# Nanobody mutations at the strand surface of YabP

The surface we are looking at belongs to YabP, a bacterial spore protein. The patch that our nanobody covers is built almost entirely from β-strands, with a small contribution from a loop, and it mixes acidic, neutral polar and hydrophobic side chains.

Here is the target: MQPNSSSTRHTLSLTGRERAVVTGVSDVDSFNEQLVVLLTDLGQMTITGTGLHVENLNLKEGQLVVEGEIATVEYSGRAKKEGGVFRRLFQ

And here is the starting nanobody: EVQLVESGGGLVQPGGSLTLSCAASGFTVSTYLMAWYRQAPGKKRELVAYILRDGNTGYMKSVKGRFTISRDNAKNSVYLQMNSLRAEDTAVYYCAAYPRGTVTEYWGQGTLVTVSS

Co-folded model of the target and the binder:
């Protein structure tokens, strides 16, 4: 139902602290059984836990799945540069 | 050629403090994700704290508020300041480094921290 212009938009669907379906992923920075760091259009996303592993469900859309026992999900890093794009459009 | 050397472990009483150091060579610490892990007897190795390439840090709940990870780019080193130590913090502590975009992991040899009366 949503407009398709945001097909790379980051989303997180977390089920049972065992499965995280993540979209809007542009890169996988690092991963191991306890730490998965993803680059998204909303910043770096860090997942911690135990027994973590990464699977790809739809590589063309930047969607992947992290499975395991998930302890934390945190965001950090760059915010969008909303002012820069807006300024260029009105110059 | 990447090497990580931990130091600073030892015996400390409950409530005490200890600073662990991880000296890195073969890479610049600010270009990798750096982390501290620990392994207590009979348990699996567990993540303790991490510092991202941009300097943002994170901590597991069991140590948040008591431990601080930091990085000194001039000394090419990562530190773990451990305060208010408890018996359950007893473990071998490992420094780990993760290059961007690979499954490669680099580990130090570990340093033993014992918290006991």
């Amino acid at each position: 139902m949503q407009p398709n212009s945001s097909s790379t938009r980051h989303t997180l669907s977390l089920t049972g602290r065992e499965r995280a379906v993540v979209t809007g992923v542009s890169d996988v920075d690092s991963f191991n059984e306890q730490l998965v760091v993803l680059l998204t259009d909303l910043g770096q996303m860090t997942i911690t836990g135990t027994g973590l592993h990464v699977e790809n469900l739809n590589l063309k859309e930047g969607q992947l799945v992290v499975e395991g026992e998930i302890a934390t999900v945190e965001y950090s890093g760059r915010a969008k540069k909303e002012g820069g794009v807006f300024r260029r459009l009105f110059q | 050629e990447v090497q990580l050397v931990e130091s600073g472990g030892g015996l400390v009483q409950p409530g005490g403090s200890l600073t662990l150091s991880c000296a890195a060579s073969g890479f610049t610490v600010s270009t990798y994700l750096m982390a501290w892990y620990r392994q207590a007897p009979g348990k699996k190795r567990e993540l303790v704290a991490y510092i991202l390439r941009d300097g943002n840090t994170g901590y597991m709940k069991s140590v948040k508020g008591r431990f601080t990870i930091s990085r000194d780019n001039a000394k090419n080193s990562v530190y773990l300041q451990m305060n208010s130590l408890r018996a359950e913090d007893t473990a071998v502590y490992y420094c780990a480094a993760y290059p961007r975009g690979t499954v490669t992991e680099y580990w130090g040899q570990g340093t033993l921290v014992t918290v006991s009366s």

Every structure and every effect on binding here is computed, a judgment from a predicted interface with no measurement behind it. Residues are numbered sequentially along each chain, so the nanobody's numbers follow no antibody scheme. At each step we take the best sequence so far, the working design, and compare a variant against it. The mutations fall in the three binding loops, CDR1, CDR2 and CDR3.

## L52S/R100L

We begin with L52S in CDR2 and R100L in CDR3, a pair that is predicted to be deleterious. One mutation trades a hydrophobic side chain for a small hydroxyl, and the other trades a positive charge for a hydrophobe. Neither the start nor the variant docks in a way we can trust, so we have no contacts to interpret and cannot divide the blame. The start remains our working design.

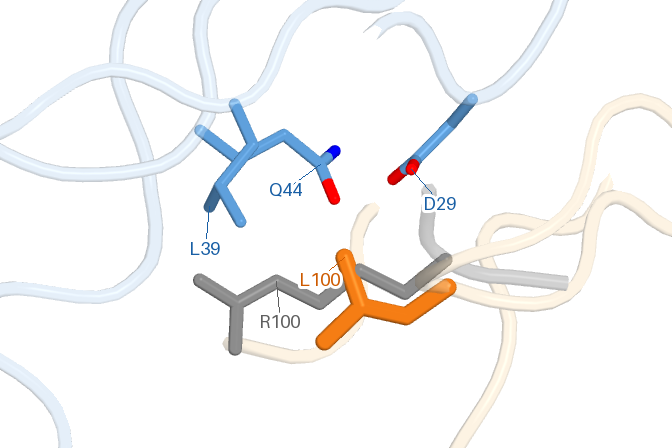
R100L near target Asp29, Leu39 and Gln44, with the old binder laid onto the new pose, the old side chain in gray, the new one in orange and target residues in blue. Here and below, any dashes link polar atoms that lie close in one sampled model; the text follows the consensus of the predictions, so the two can differ.

## R100H/E105S

R100H/E105S, with both mutations in CDR3, scores below the working design. The loop gives up charges of both signs, as arginine becomes a mostly neutral histidine and glutamate becomes serine. The nanobody's placement is uncertain before and after, so contacts cannot explain the drop. We keep neither mutation.

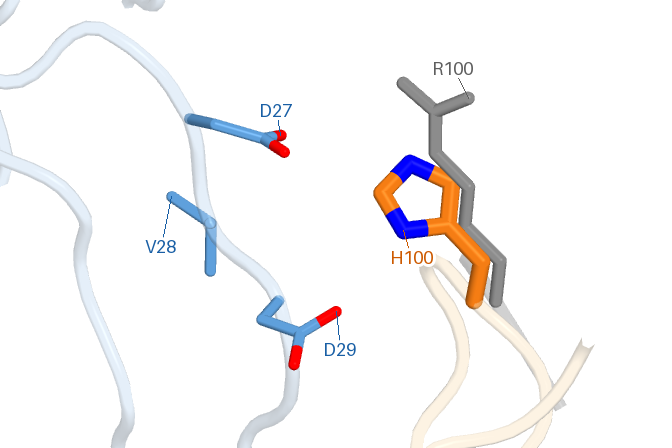
R100H beside target Asp27, Val28 and Asp29, with the old binder superimposed on the new pose.

## G58N

Moving to CDR2, G58N is predicted to be deleterious. Glycine allows backbone shapes and close approaches that other residues find harder, and adding an amide side chain may cost some of that freedom. This is only a guess from general chemistry, since neither complex is reliably placed. Binder Gly58 stays.

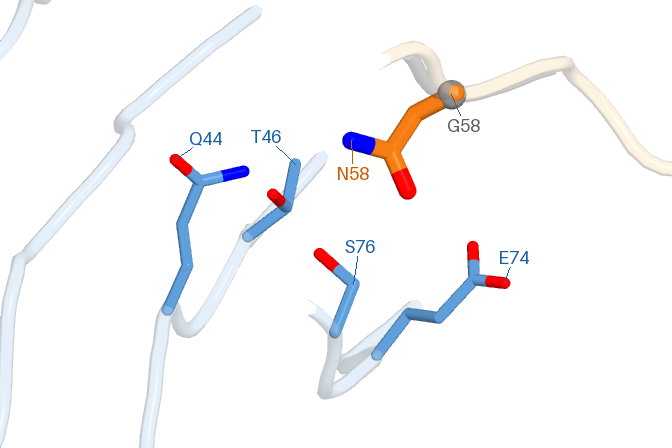
G58N with target Gln44, Thr46, Glu74 and Ser76, the old binder overlaid on the new pose.

## V103I

V103I, in CDR3, also scores below the working design. Isoleucine keeps valine's branched, hydrophobic character and adds just one carbon. With the docking still unresolved for both sequences, we cannot say why so modest a change is unfavorable, and we keep the valine.

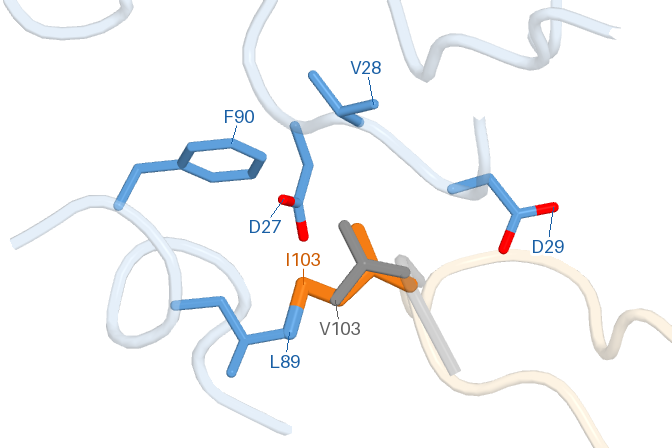
V103I near target Asp27, Val28, Asp29, Leu89 and Phe90, with the old binder laid onto the new pose.

## L33V

In CDR1, L33V is predicted to be beneficial. With leucine here the nanobody has no dependable position on YabP; with valine it settles into one. Binder Val33 lies close to target Asp29, Ser30 and Leu35, but only grazes them.

Such light contact is unlikely to contribute much by itself. A more plausible reading is that space is tight, and that the shorter side chain lets the surrounding loops seat against the strands. The L33V variant becomes the working design.

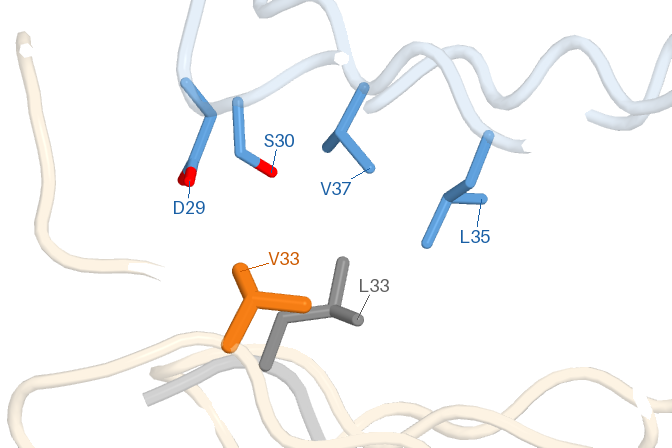
L33V with target Asp29, Ser30, Leu35 and Val37.

## R100H

On this background, R100H alone is predicted to be neutral. Binder Arg100, in CDR3, forms a salt bridge with target Asp27. Histidine replaces it with a hydrogen bond to the same aspartate, and rests against both Asp27 and Asp29 of the target. One way of engaging this acidic patch apparently makes up for the other. With nothing gained, the working design keeps Arg100.

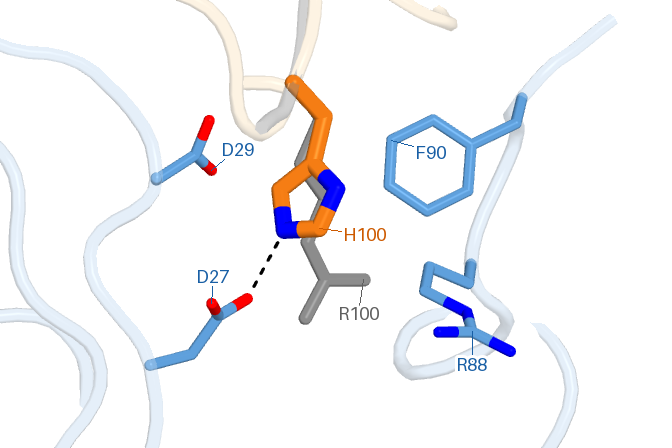
R100H among target Asp27, Asp29, Arg88 and Phe90, with the old binder superimposed on the new pose.

## V33R

Back in CDR1, V33R scores far below the working design. Valine sits lightly against target Asp29, Ser30 and Leu35, whereas with arginine the complex loses its defined arrangement. You might expect a positive charge to suit the nearby aspartate, but a salt bridge needs room and the right geometry. As with leucine, the likely trouble is a side chain too large for the space. Val33 stays in the binder.

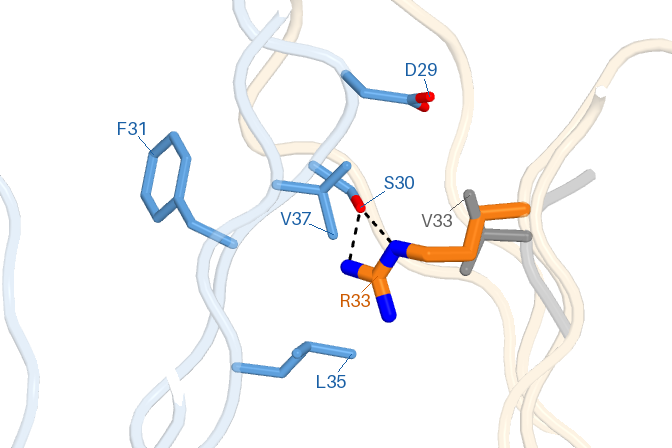
V33R with target Asp29, Ser30, Phe31, Leu35 and Val37.

## L52W

L52W is predicted to be strongly deleterious. In the working design, CDR2 residue Leu52 nestles against target Val37 and Gln44. Tryptophan is hydrophobic too, but its double ring is much larger and rigid, and the variant finds no convincing way to dock. We can infer that this spot has little room for extra bulk, and we keep the leucine.

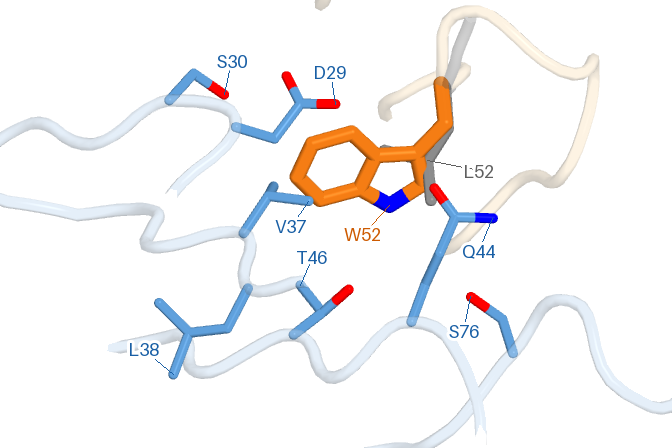
L52W near target Val37, Gln44 and Thr46, with the variant laid onto the earlier design's pose.

## N56Y

A little further along CDR2, N56Y scores above the working design. Binder Asn56 only brushes target Ser76, Gly77 and Lys80. Tyrosine makes a hydrogen bond to target Glu74 and lies against both Glu74 and Ser76. Elsewhere, binder Arg53 gains packing against target Asp29.

Tyrosine seems to suit this polar stretch of strand because it reaches further than asparagine, offering a flat ring for packing and a hydroxyl for the carboxylate. We carry N56Y forward alongside L33V.

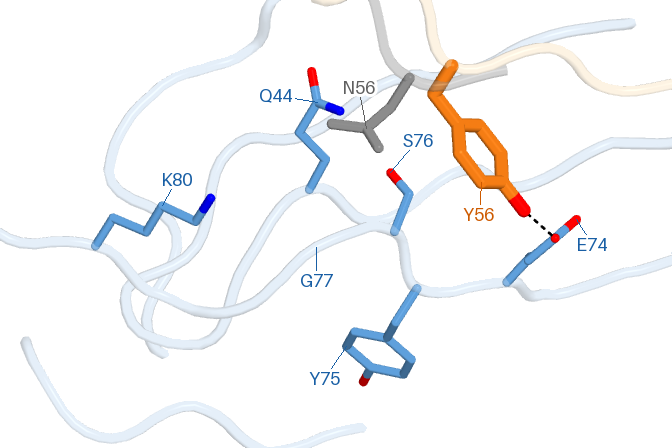
N56Y with target Glu74, Ser76, Gly77 and Lys80.

## V33L/G58N

The pair V33L/G58N, spanning CDR1 and CDR2, scores far below the working design. Beforehand, binder Val33 skims target Asp29, Ser30 and Leu35, and binder Gly58 has no consistent contact with YabP. Afterward, the nanobody cannot be placed with any certainty.

This step does not separate the two mutations. On the starting background, though, leucine at binder position 33 fares worse than valine, and asparagine at 58 worse than glycine, so both may contribute. Binder Tyr56 is evidently not enough to offset them, and we discard the pair.

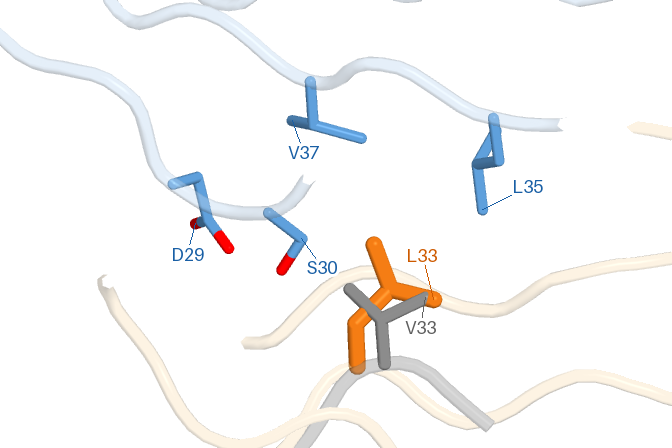
V33L beside target Asp29, Ser30, Leu35 and Val37.

## R53N

R53N, in CDR2, is predicted to be deleterious. Binder Arg53 lies against target Asp29 and forms a salt bridge with it. The shorter, uncharged asparagine gives that up and hydrogen-bonds to target Gln44 instead. Meanwhile binder Asp54 loses its own hydrogen bond to Gln44, and binder Tyr98 loses its packing against target Asn32.

The new hydrogen bond therefore seems merely to replace a neighbor's, while the charge pairing goes uncompensated. We keep the arginine.

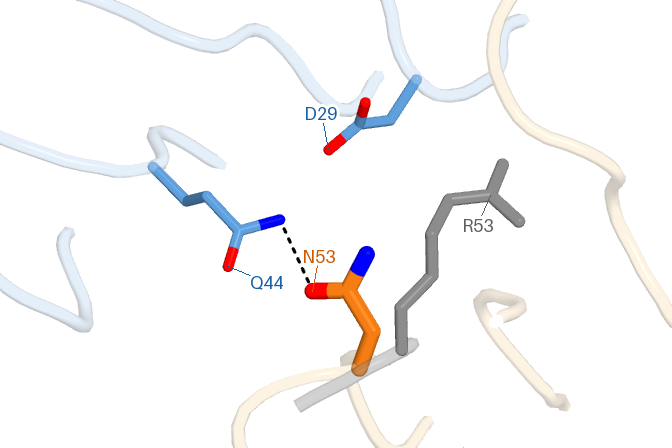
R53N with target Asp29 and Gln44.

## L52K

With L52K, the variant scores far below the working design. Binder Leu52 makes a hydrophobic contact with target Val37, and once it becomes lysine, no reliable binding mode remains. A likely reason is that lysine brings a charged group up against a nonpolar side chain, where shedding water is costly. The working design is unchanged.

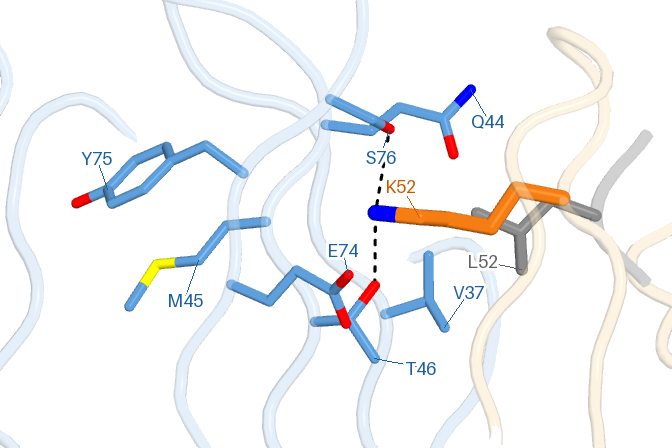
L52K near target Val37, Gln44, Thr46 and Glu74.

## Y50N

Y50N, at the beginning of CDR2, is predicted to be strongly deleterious. Binder Tyr50 rests on target Leu35 and Thr46, whose methyl groups offer good company for an aromatic ring. With asparagine, the docking becomes uncertain. The small, polar amide probably cannot cover that surface, which suggests that the tyrosine helps anchor the interface. It stays.

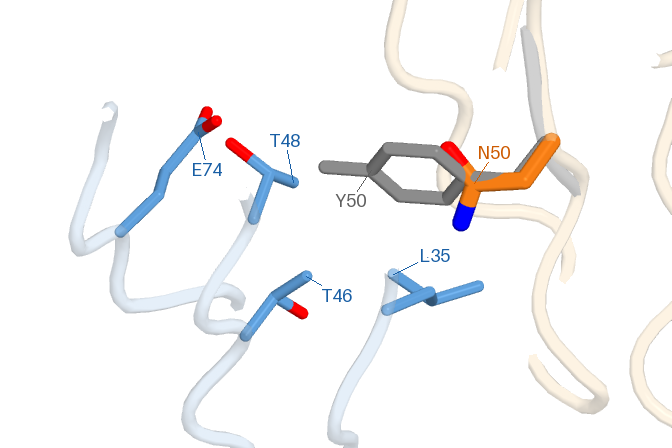
Y50N with target Leu35, Thr46, Thr48 and Glu74, the variant overlaid on the earlier design's pose.

## V33D

V33D scores far below the working design. Valine's glancing contacts with target Asp29, Ser30 and Leu35 give way to a complex with no settled orientation. Aspartate is about the size of valine, so bulk alone cannot explain this CDR1 position. More likely, a negative charge is unwelcome between the target's acidic Asp29 and hydrophobic Leu35. Taken with leucine and arginine, this points to a side chain that is both compact and nonpolar, and we keep valine.

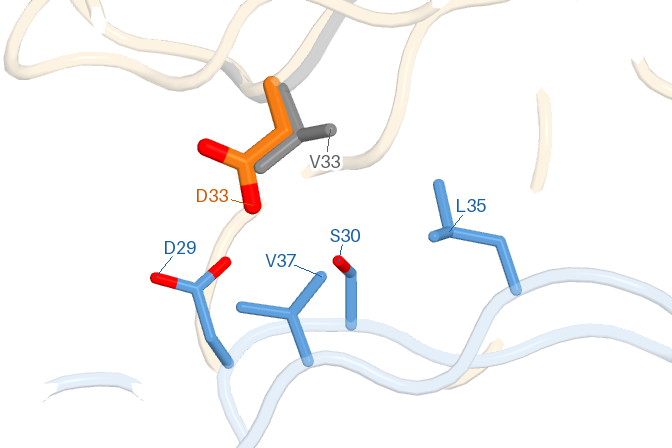
V33D near target Asp29, Ser30, Leu35 and Val37, with the variant laid onto the earlier design's pose.

## L52H

L52H is predicted to be deleterious. The histidine preserves leucine's contact with target Val37, adds packing against target Gln44, and hydrogen-bonds to Gln44 and Thr46. Nearby, binder Tyr50 gains contact with target Thr48, while binder Arg53 loses its packing against target Asp29.

On paper this looks like a richer interface, so the contacts do not readily explain the result. Perhaps the new hydrogen bonds fail to repay the cost of burying a polar ring. Histidine does less harm than tryptophan or lysine, but leucine remains in the working design.

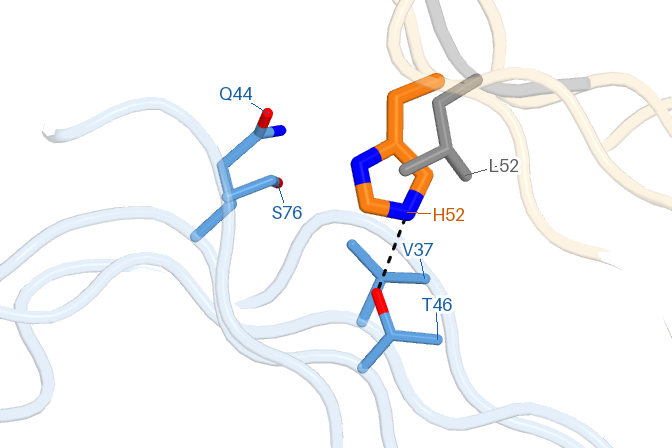
L52H with target Val37, Gln44, Thr46 and Ser76.

## Y98H/G101H

In CDR3, Y98H/G101H scores far above the working design. Binder Tyr98 hydrogen-bonds to target Asn32 and leans against it, whereas His98 makes only faint contact with target Ser30, Asn32 and Leu35. Binder Glu105 now takes up both the hydrogen bonding and the packing at Asn32.

Binder Gly101 has a main-chain hydrogen bond to the backbone of target Asp29. His101 preserves that bond, and also hydrogen-bonds to target Asp27 and packs against it. Elsewhere, binder Arg53 loses its packing against Asp29, though their salt bridge remains.

The gain could come from the new hold on Asp27, from the rearrangement around Asn32, or from both. Because the mutations arrive together, neither can take the credit alone. We carry both forward.

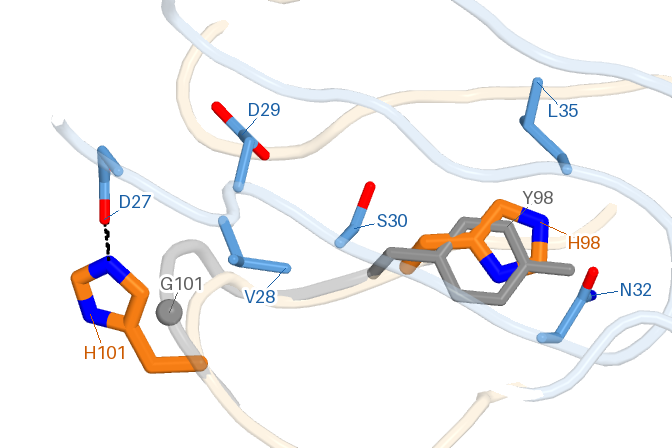
Y98H and G101H with target Asp27, Asp29, Ser30, Asn32 and Leu35.

## L33V/N56Y/Y98H/G101H

The best design of the series carries L33V/N56Y/Y98H/G101H. It scores far above the start, and its interface is predicted with confidence.

Here is its sequence: EVQLVESGGGLVQPGGSLTLSCAASGFTVSTYVMAWYRQAPGKKRELVAYILRDGYTGYMKSVKGRFTISRDNAKNSVYLQMNSLRAEDTAVYYCAAHPRHTVTEYWGQGTLVTVSS

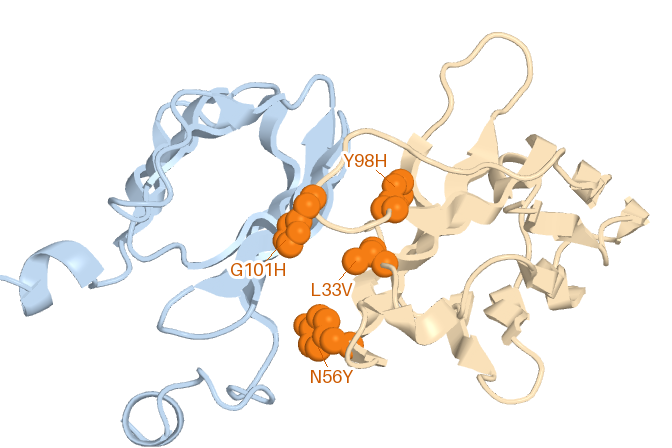
The whole final complex, with YabP in pale blue, the nanobody in pale orange and the side chains that differ from the start as orange spheres.

## What YabP wants from a binder

The predictions favor a closely fitted hydrophobic center. That means an aromatic Tyr50 on the binder over target Leu35 and Thr46, a medium-sized aliphatic Leu52 against target Val37, and a compact, nonpolar Val33, which seems to matter more for its fit than for its contacts.

Around that center, they favor partners for the target's acidic residues. Binder Arg53 pairs with target Asp29, and binder Tyr56 reaches target Glu74. At binder position 100, arginine and histidine serve target Asp27 about equally well on the background where they are compared alone. Binder His98 and His101 are favored as a pair, with His101 engaging target Asp27 and the backbone of Asp29, and binder Glu105 meeting target Asn32.

Other contacts complete the modelled interface. Binder Asp54 hydrogen-bonds to target Gln44, and binder Val103 rests on target Phe31. From the nanobody's framework, Tyr37 bonds to target Asn32, Arg45 and Leu47 make backbone hydrogen bonds with target Gln34, and Leu47 and Met60 lie against target Thr48, although no step tests these framework positions.

What the predictions disfavor is extra bulk or charge at binder position 33, an oversized or polar replacement at 52, and a short amide in place of the ring at 50, the charge at 53 or the glycine at 58. On this surface, they reward getting size and polarity to fit at the center, then reaching the surrounding carboxylates with positive charges and hydrogen-bond donors.